The target is a DUF222 domain-containing protein from Solirubrobacterales.

Target sequence: MDGLQMTTPGPQHLRALERANRVRLARAELKRRIADGEVSAAEVLLSSPWEASSMAIGDVLMSQRRWGSTRCRKFLAMFRLAETKSVGSLTERQRHALAAQLDAHASIERGACRIDVAPELVSA

Starting minibinder: PSEEEREAREMLRLMLKYAESEGLSKEQQIEALEKFKERVAKEEPDLARLIQAFIDELKEELAQ

Every structure and every gain or loss in binding described here is computed, and none has been checked by experiment.

## Round 1

Q: Determine whether the R39I variant retains, exceeds, or falls short of the binding of the starting design, the first template.

A: It is predicted to fall short, so the template stays. R39, on the binder's second helix, forms a salt bridge with target D103, which isoleucine cannot do. That loss may be the cause, but the variant cannot be placed reliably on the target, so its contacts are unknown.

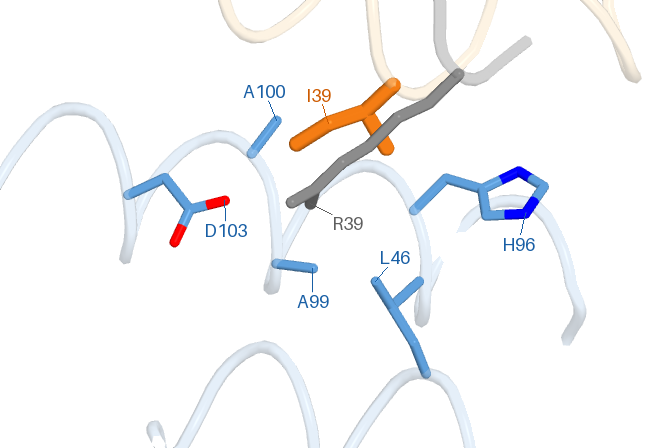
R39I is shown near target H96, A100 and D103, with the old side chain gray, the new one orange and target residues blue. Dashes in these pictures mark polar contacts in a single prediction; the text goes by what most predictions agree on, which may be fewer bonds.

## Round 2

Q: Does M11L weaken the interaction between binder and target?

A: No, the modelled interaction tightens, and M11L joins the template. On the binder's first helix, M11 rests against target A97, whereas L11 meets target F79 and R93, and binder M15 takes up A97. The branched leucine may let the two side chains share this surface more snugly.

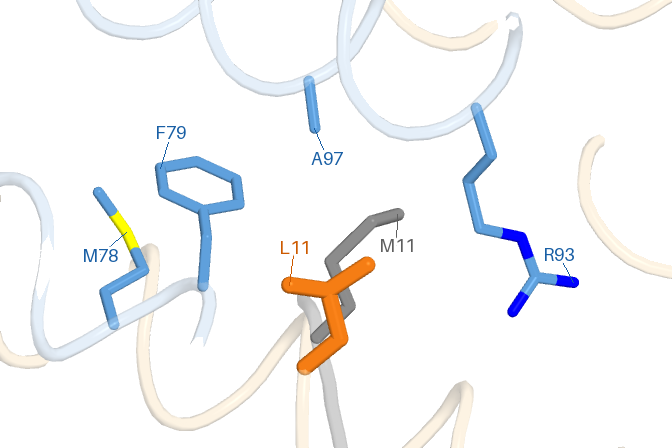
M11L is shown with target M78, F79, R93 and A97.

## Round 3

Q: Suppose someone swaps in E10Q/Y18N. Would that be an upgrade for binding?

A: No, a large predicted downgrade, and neither change is kept. Both lie on the first helix. Q10 only grazes target R80, where E10 makes a salt bridge. Y18 lies against target K74, F75, M78 and H105, while the smaller N18 keeps only M78 and hydrogen-bonds to target Q101. Binder E22 also loses its hydrogen bond to target H105. Removing the ring looks costly, but this round cannot separate the two changes.

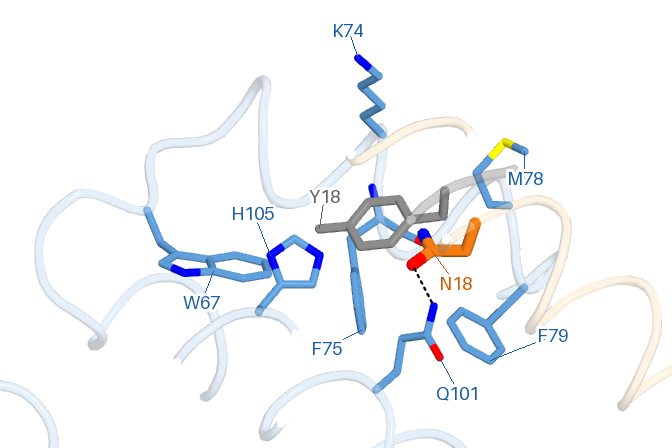
Y18N is shown with target K74, F75, M78, Q101 and H105.

## Round 4

Q: Hypothetically, would R39Y make this design worse at binding the target or better?

A: Better, by prediction, and R39Y is carried forward. In the template, R39 touches target L46 and H96 and pairs with D103. Tyrosine keeps all three partners, now reaching D103 through a hydrogen bond, and also covers target A99 and A100. Binder K35 gains target A100, while binder M15 loses its packing against target Q101. The ring probably suits the shallow alanine surface while its hydroxyl satisfies the acid.

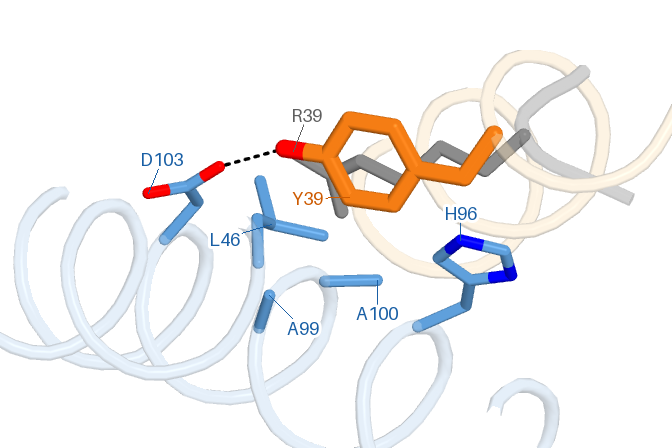
R39Y is shown with target L46, H96, A99, A100 and D103.

## Round 5

Q: Determine whether the A32K variant retains, exceeds, or falls short of the template's binding.

A: It is expected to retain it, and the template is unchanged. A32, on the second helix, only skims target A100, Q101 and A104. Lysine lies along Q101 and A104 and hydrogen-bonds to the Q101 backbone. The cost of pinning down a flexible, charged side chain may cancel what these contacts offer.

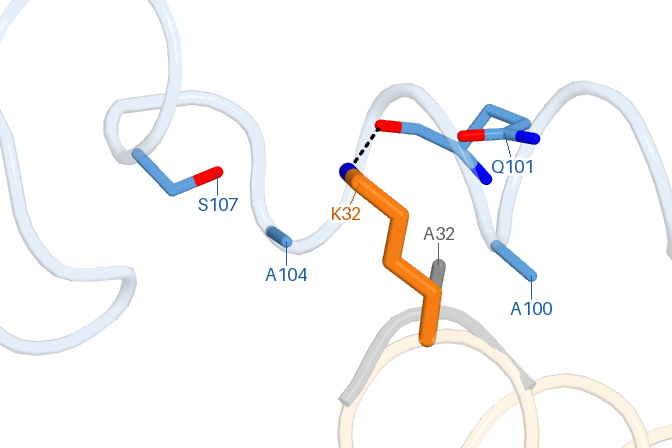
A32K is shown with target A100, Q101, A104 and S107.

## Round 6

Q: Does S25T/Y39R weaken the interaction with the target?

A: Yes, it weakens the computed interaction, and both changes are dropped. Binder loop position 25 makes no lasting target contact as serine or threonine. Arginine at 39 restores the salt bridge to target D103 but gives up A99 and A100, and binder K35 loses target A100 too. This mirrors round 4, so Y39R is the likelier cause.

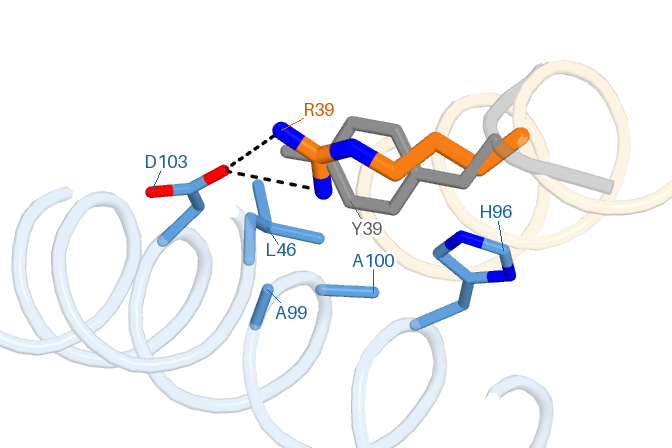
Y39R is shown with target L46, H96, A99, A100 and D103.

## Round 7

Q: Suppose L14M/L24F is swapped in. Would binding get an upgrade?

A: Yes, a predicted upgrade, and both changes enter the template. On the first helix, position 14 trades target M78 for F79 and R80. In the following loop, L24 touches only target I108, whereas F24 spans A104, H105 and I108. Elsewhere, binder Y18 gains target F79, and target R93 gains a backbone hydrogen bond with binder E4 and packing from binder E44. Broader nonpolar coverage is a plausible reason, though neither change can be credited alone.

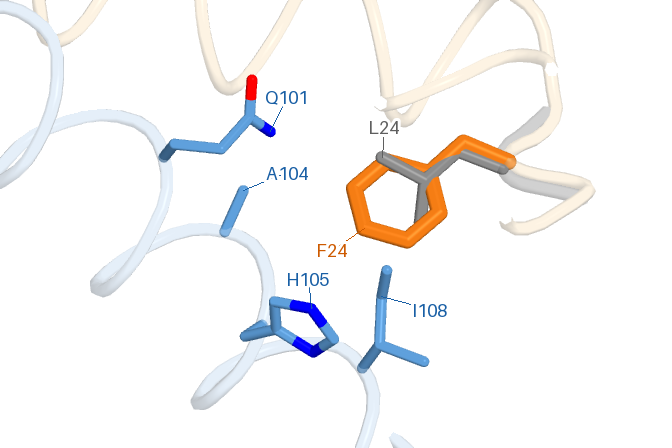
L24F is shown with target A104, H105 and I108, with the old binder overlaid on the new pose.

## Round 8

Q: Would Y18E make the binder worse at holding its target, or better?

A: Far worse in the prediction, so Y18 stays. The tyrosine nestles among target F75, M78, F79, Q101 and H105 and hydrogen-bonds to H105. The variant yields no trustworthy pose, but a short, charged side chain would presumably leave this largely nonpolar patch unfilled and be costly to bury.

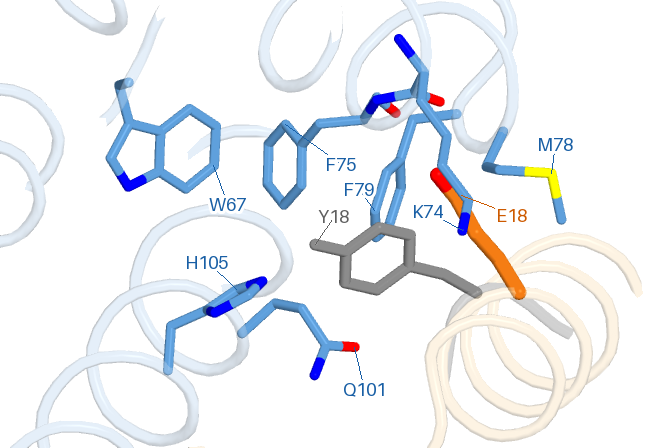
Y18E is overlaid on the earlier design's pose, with target F75, M78, F79, Q101 and H105.

## Round 9

Q: Determine whether S21E retains, exceeds, or falls short of the template's binding.

A: Its modelled binding falls short, and it is set aside. S21, late in the first helix, hydrogen-bonds to target K74, including through backbone. Glutamate merely leans on K74, with no salt bridge despite the opposite charges. The contacts that binder E4, Y18 and E44 gain in round 7 also disappear. The spacing here seems to suit a short side chain.

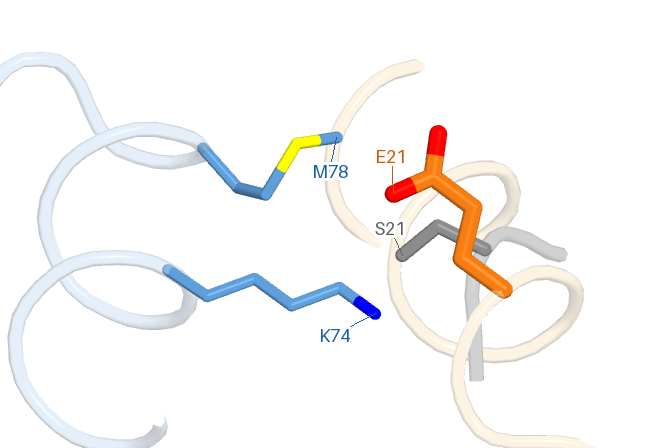
S21E is shown with target K74 and M78.

## Round 10

Q: Does E22S loosen the binder's hold on the target?

A: Yes, the hold is predicted to weaken, so E22 remains. This first-helix glutamate forms a salt bridge with target K74, while serine finds no steady partner. Binder S21 also loses a hydrogen bond to K74, and binder Y18 and E44 lose packing against target F79 and R93 respectively, though binder M14 gains target M78. The acid may help hold K74 in place for S21.

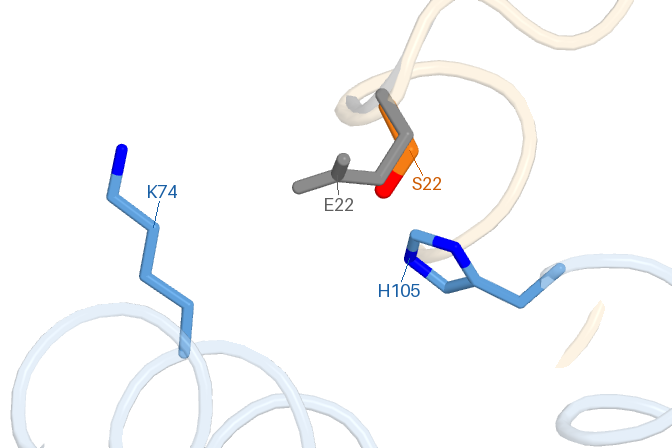
E22S is shown with target K74 and H105.

## Round 11

Q: Suppose E10Q is swapped in alone. Is that an upgrade for binding?

A: No, the prediction is more of a wash, and the template keeps E10. Its salt bridge to target R80 gives way to a glancing contact, so that pairing appears dispensable. Although the template has changed since round 3, this points to Y18N as the main source of the loss there.

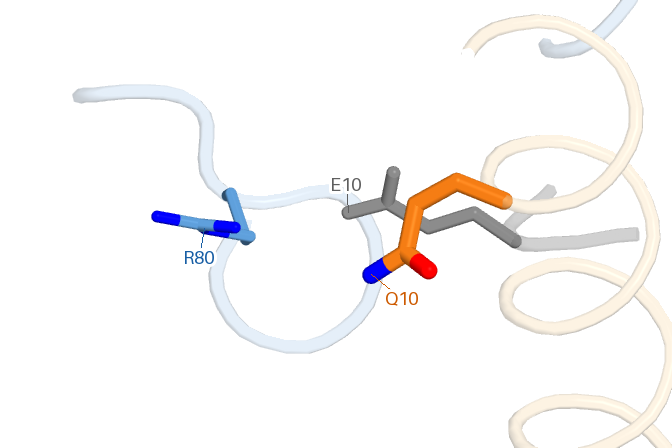
E10Q is shown with target R80.

## Round 12

Q: Hypothetically, would M15L make binding worse or better?

A: Far worse, as computed, and it is not kept. M15, on the first helix, sits against target F79 and A97. Leucine keeps F79, leaves A97, and picks up target M78 and Q101, the latter with a backbone hydrogen bond. Binder M14, Y18 and F36 gain target M78, K74 and A100 respectively, while the round 7 gains of binder E4, Y18 and E44 vanish. These trades do not explain so large a drop. Perhaps branched leucine cannot fit where the slender methionine does.

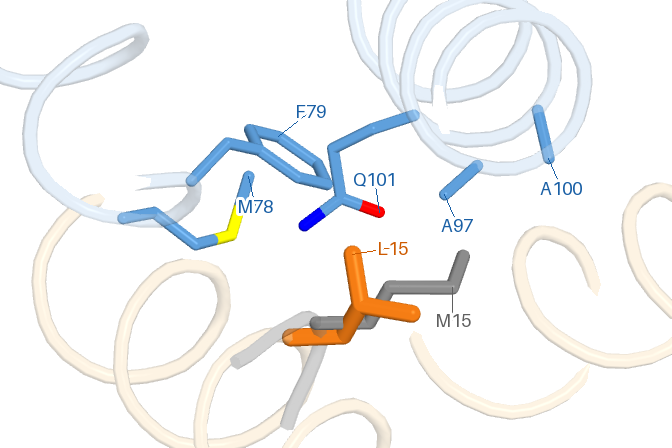
M15L is shown with target M78, F79, A97, A100 and Q101.

## Round 13

Q: Determine whether the M14D variant matches, exceeds, or falls short of the template's binding.

A: It is expected to fall short, so M14 stays. Methionine lies against target F79 and R80. Aspartate forms a salt bridge with R80 but abandons F79, and binder E44 stops packing against target R93. The charge pair apparently cannot make up for the lost nonpolar contact.

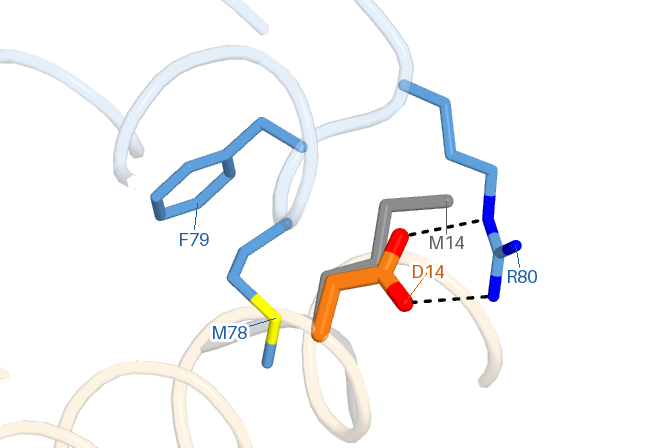
M14D is shown with target M78, F79 and R80.

## Round 14

Q: Does E38S weaken the interaction between the two proteins?

A: No, the predicted interaction is essentially unaffected, and the template stands. Neither glutamate nor serine at this second-helix position keeps in touch with the target, which probably explains why size and charge matter so little.

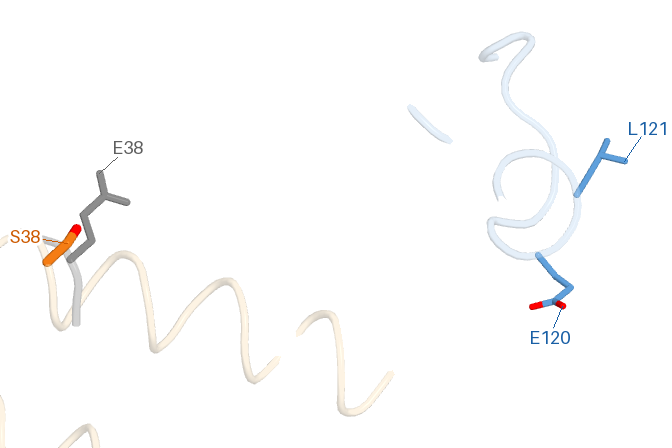
E38S is shown with target E120 and L121.

## Round 15

Q: Suppose someone introduces A8S. Would that upgrade binding?

A: No, it is a wash in the model and is not adopted. A8, on the first helix, just brushes target R93. Serine hydrogen-bonds to that arginine, and binder E4 gains a salt bridge to it. Such polar contacts may do little more than replace interactions with water.

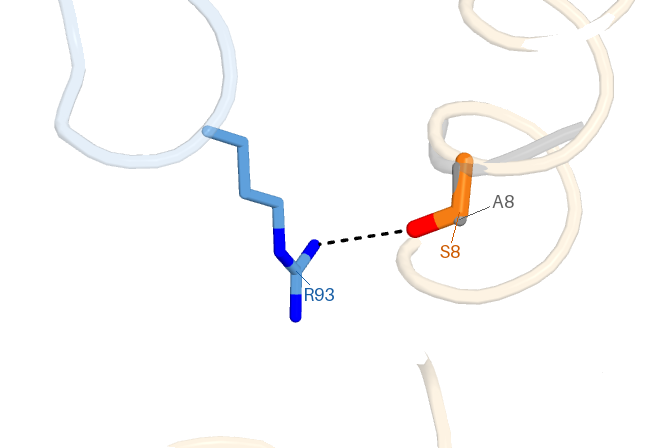
A8S is shown with target R93.

## Round 16

Q: Would E4D/Y18E make this binder worse at binding or better?

A: Far worse, by prediction, and both changes are discarded. Early in the first helix, D4 makes a salt bridge with target R93 in place of E4's backbone hydrogen bond. Of the tyrosine's target partners, E18 keeps only M78. Binder E10 loses its salt bridge to target R80, and binder S21 its hydrogen bonds to target K74. Given round 8, Y18E could account for the drop, leaving the effect of E4D unknown.

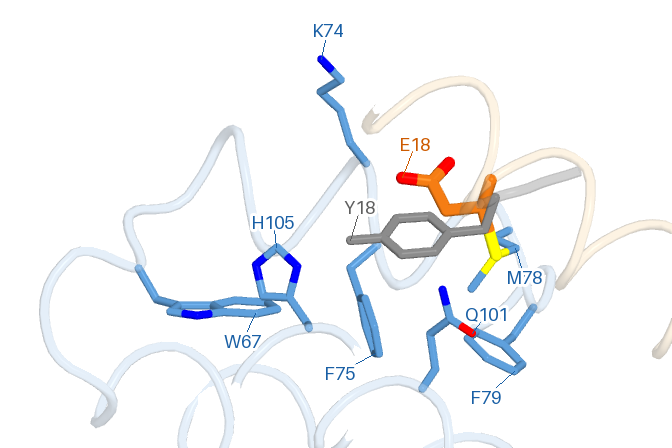
Y18E is shown with target K74, F75, M78, F79, Q101 and H105.

## Round 17

Q: Determine whether E7G retains, exceeds, or falls short of the template's binding.

A: It retains the computed binding, and the template keeps E7. Neither residue engages the target steadily from this spot on the first helix. Glycine can destabilize a helix, but no such cost is evident here.

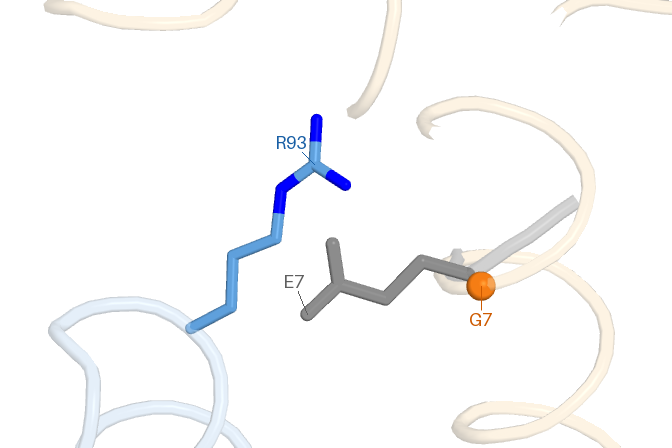
E7G is shown with target R93.

## What the target wants

The best design is the template from round 7, carrying M11L/L14M/L24F/R39Y, and it is predicted to bind far better than the start.

Final sequence: PSEEEREARELLRMMLKYAESEGFSKEQQIEALEKFKEYVAKEEPDLARLIQAFIDELKEELAQ

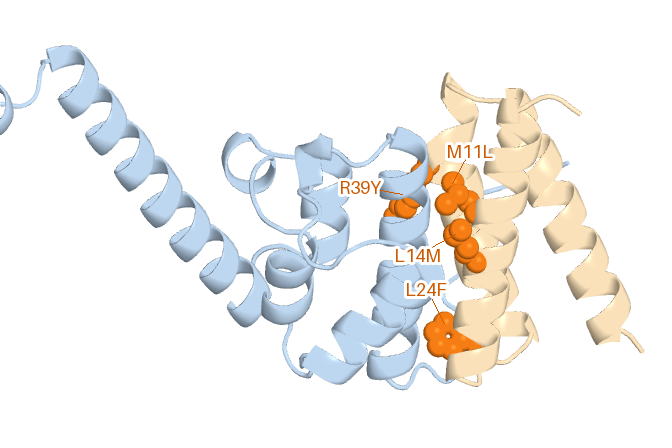
The final complex is shown with the target pale blue, the binder pale orange and the side chains of M11L/L14M/L24F/R39Y as orange spheres.

The predictions favor broad nonpolar contact built around binder Y18 and M15, which together cover target F75, M78, F79 and A97. Position 18 appears to need a large aromatic side chain, and position 15 prefers methionine to leucine. Leucine is favored at binder position 11, as is the pair M14 and F24, introduced only together. At binder position 39, tyrosine does best of those tried, covering target A99 and A100 while still reaching D103. Binder F36 and V40 also rest on target H96, though neither is varied.

Among polar contacts, the predictions favor a small hydrogen-bonding residue at binder position 21 and an acid at 22, both facing target K74. They argue against acids at binder positions 14, 18 and 21, and against isoleucine at 39. The changes tried at binder positions 7, 8, 10, 32 and 38 make little difference, and an added hydrogen bond or salt bridge is no assurance of tighter predicted binding.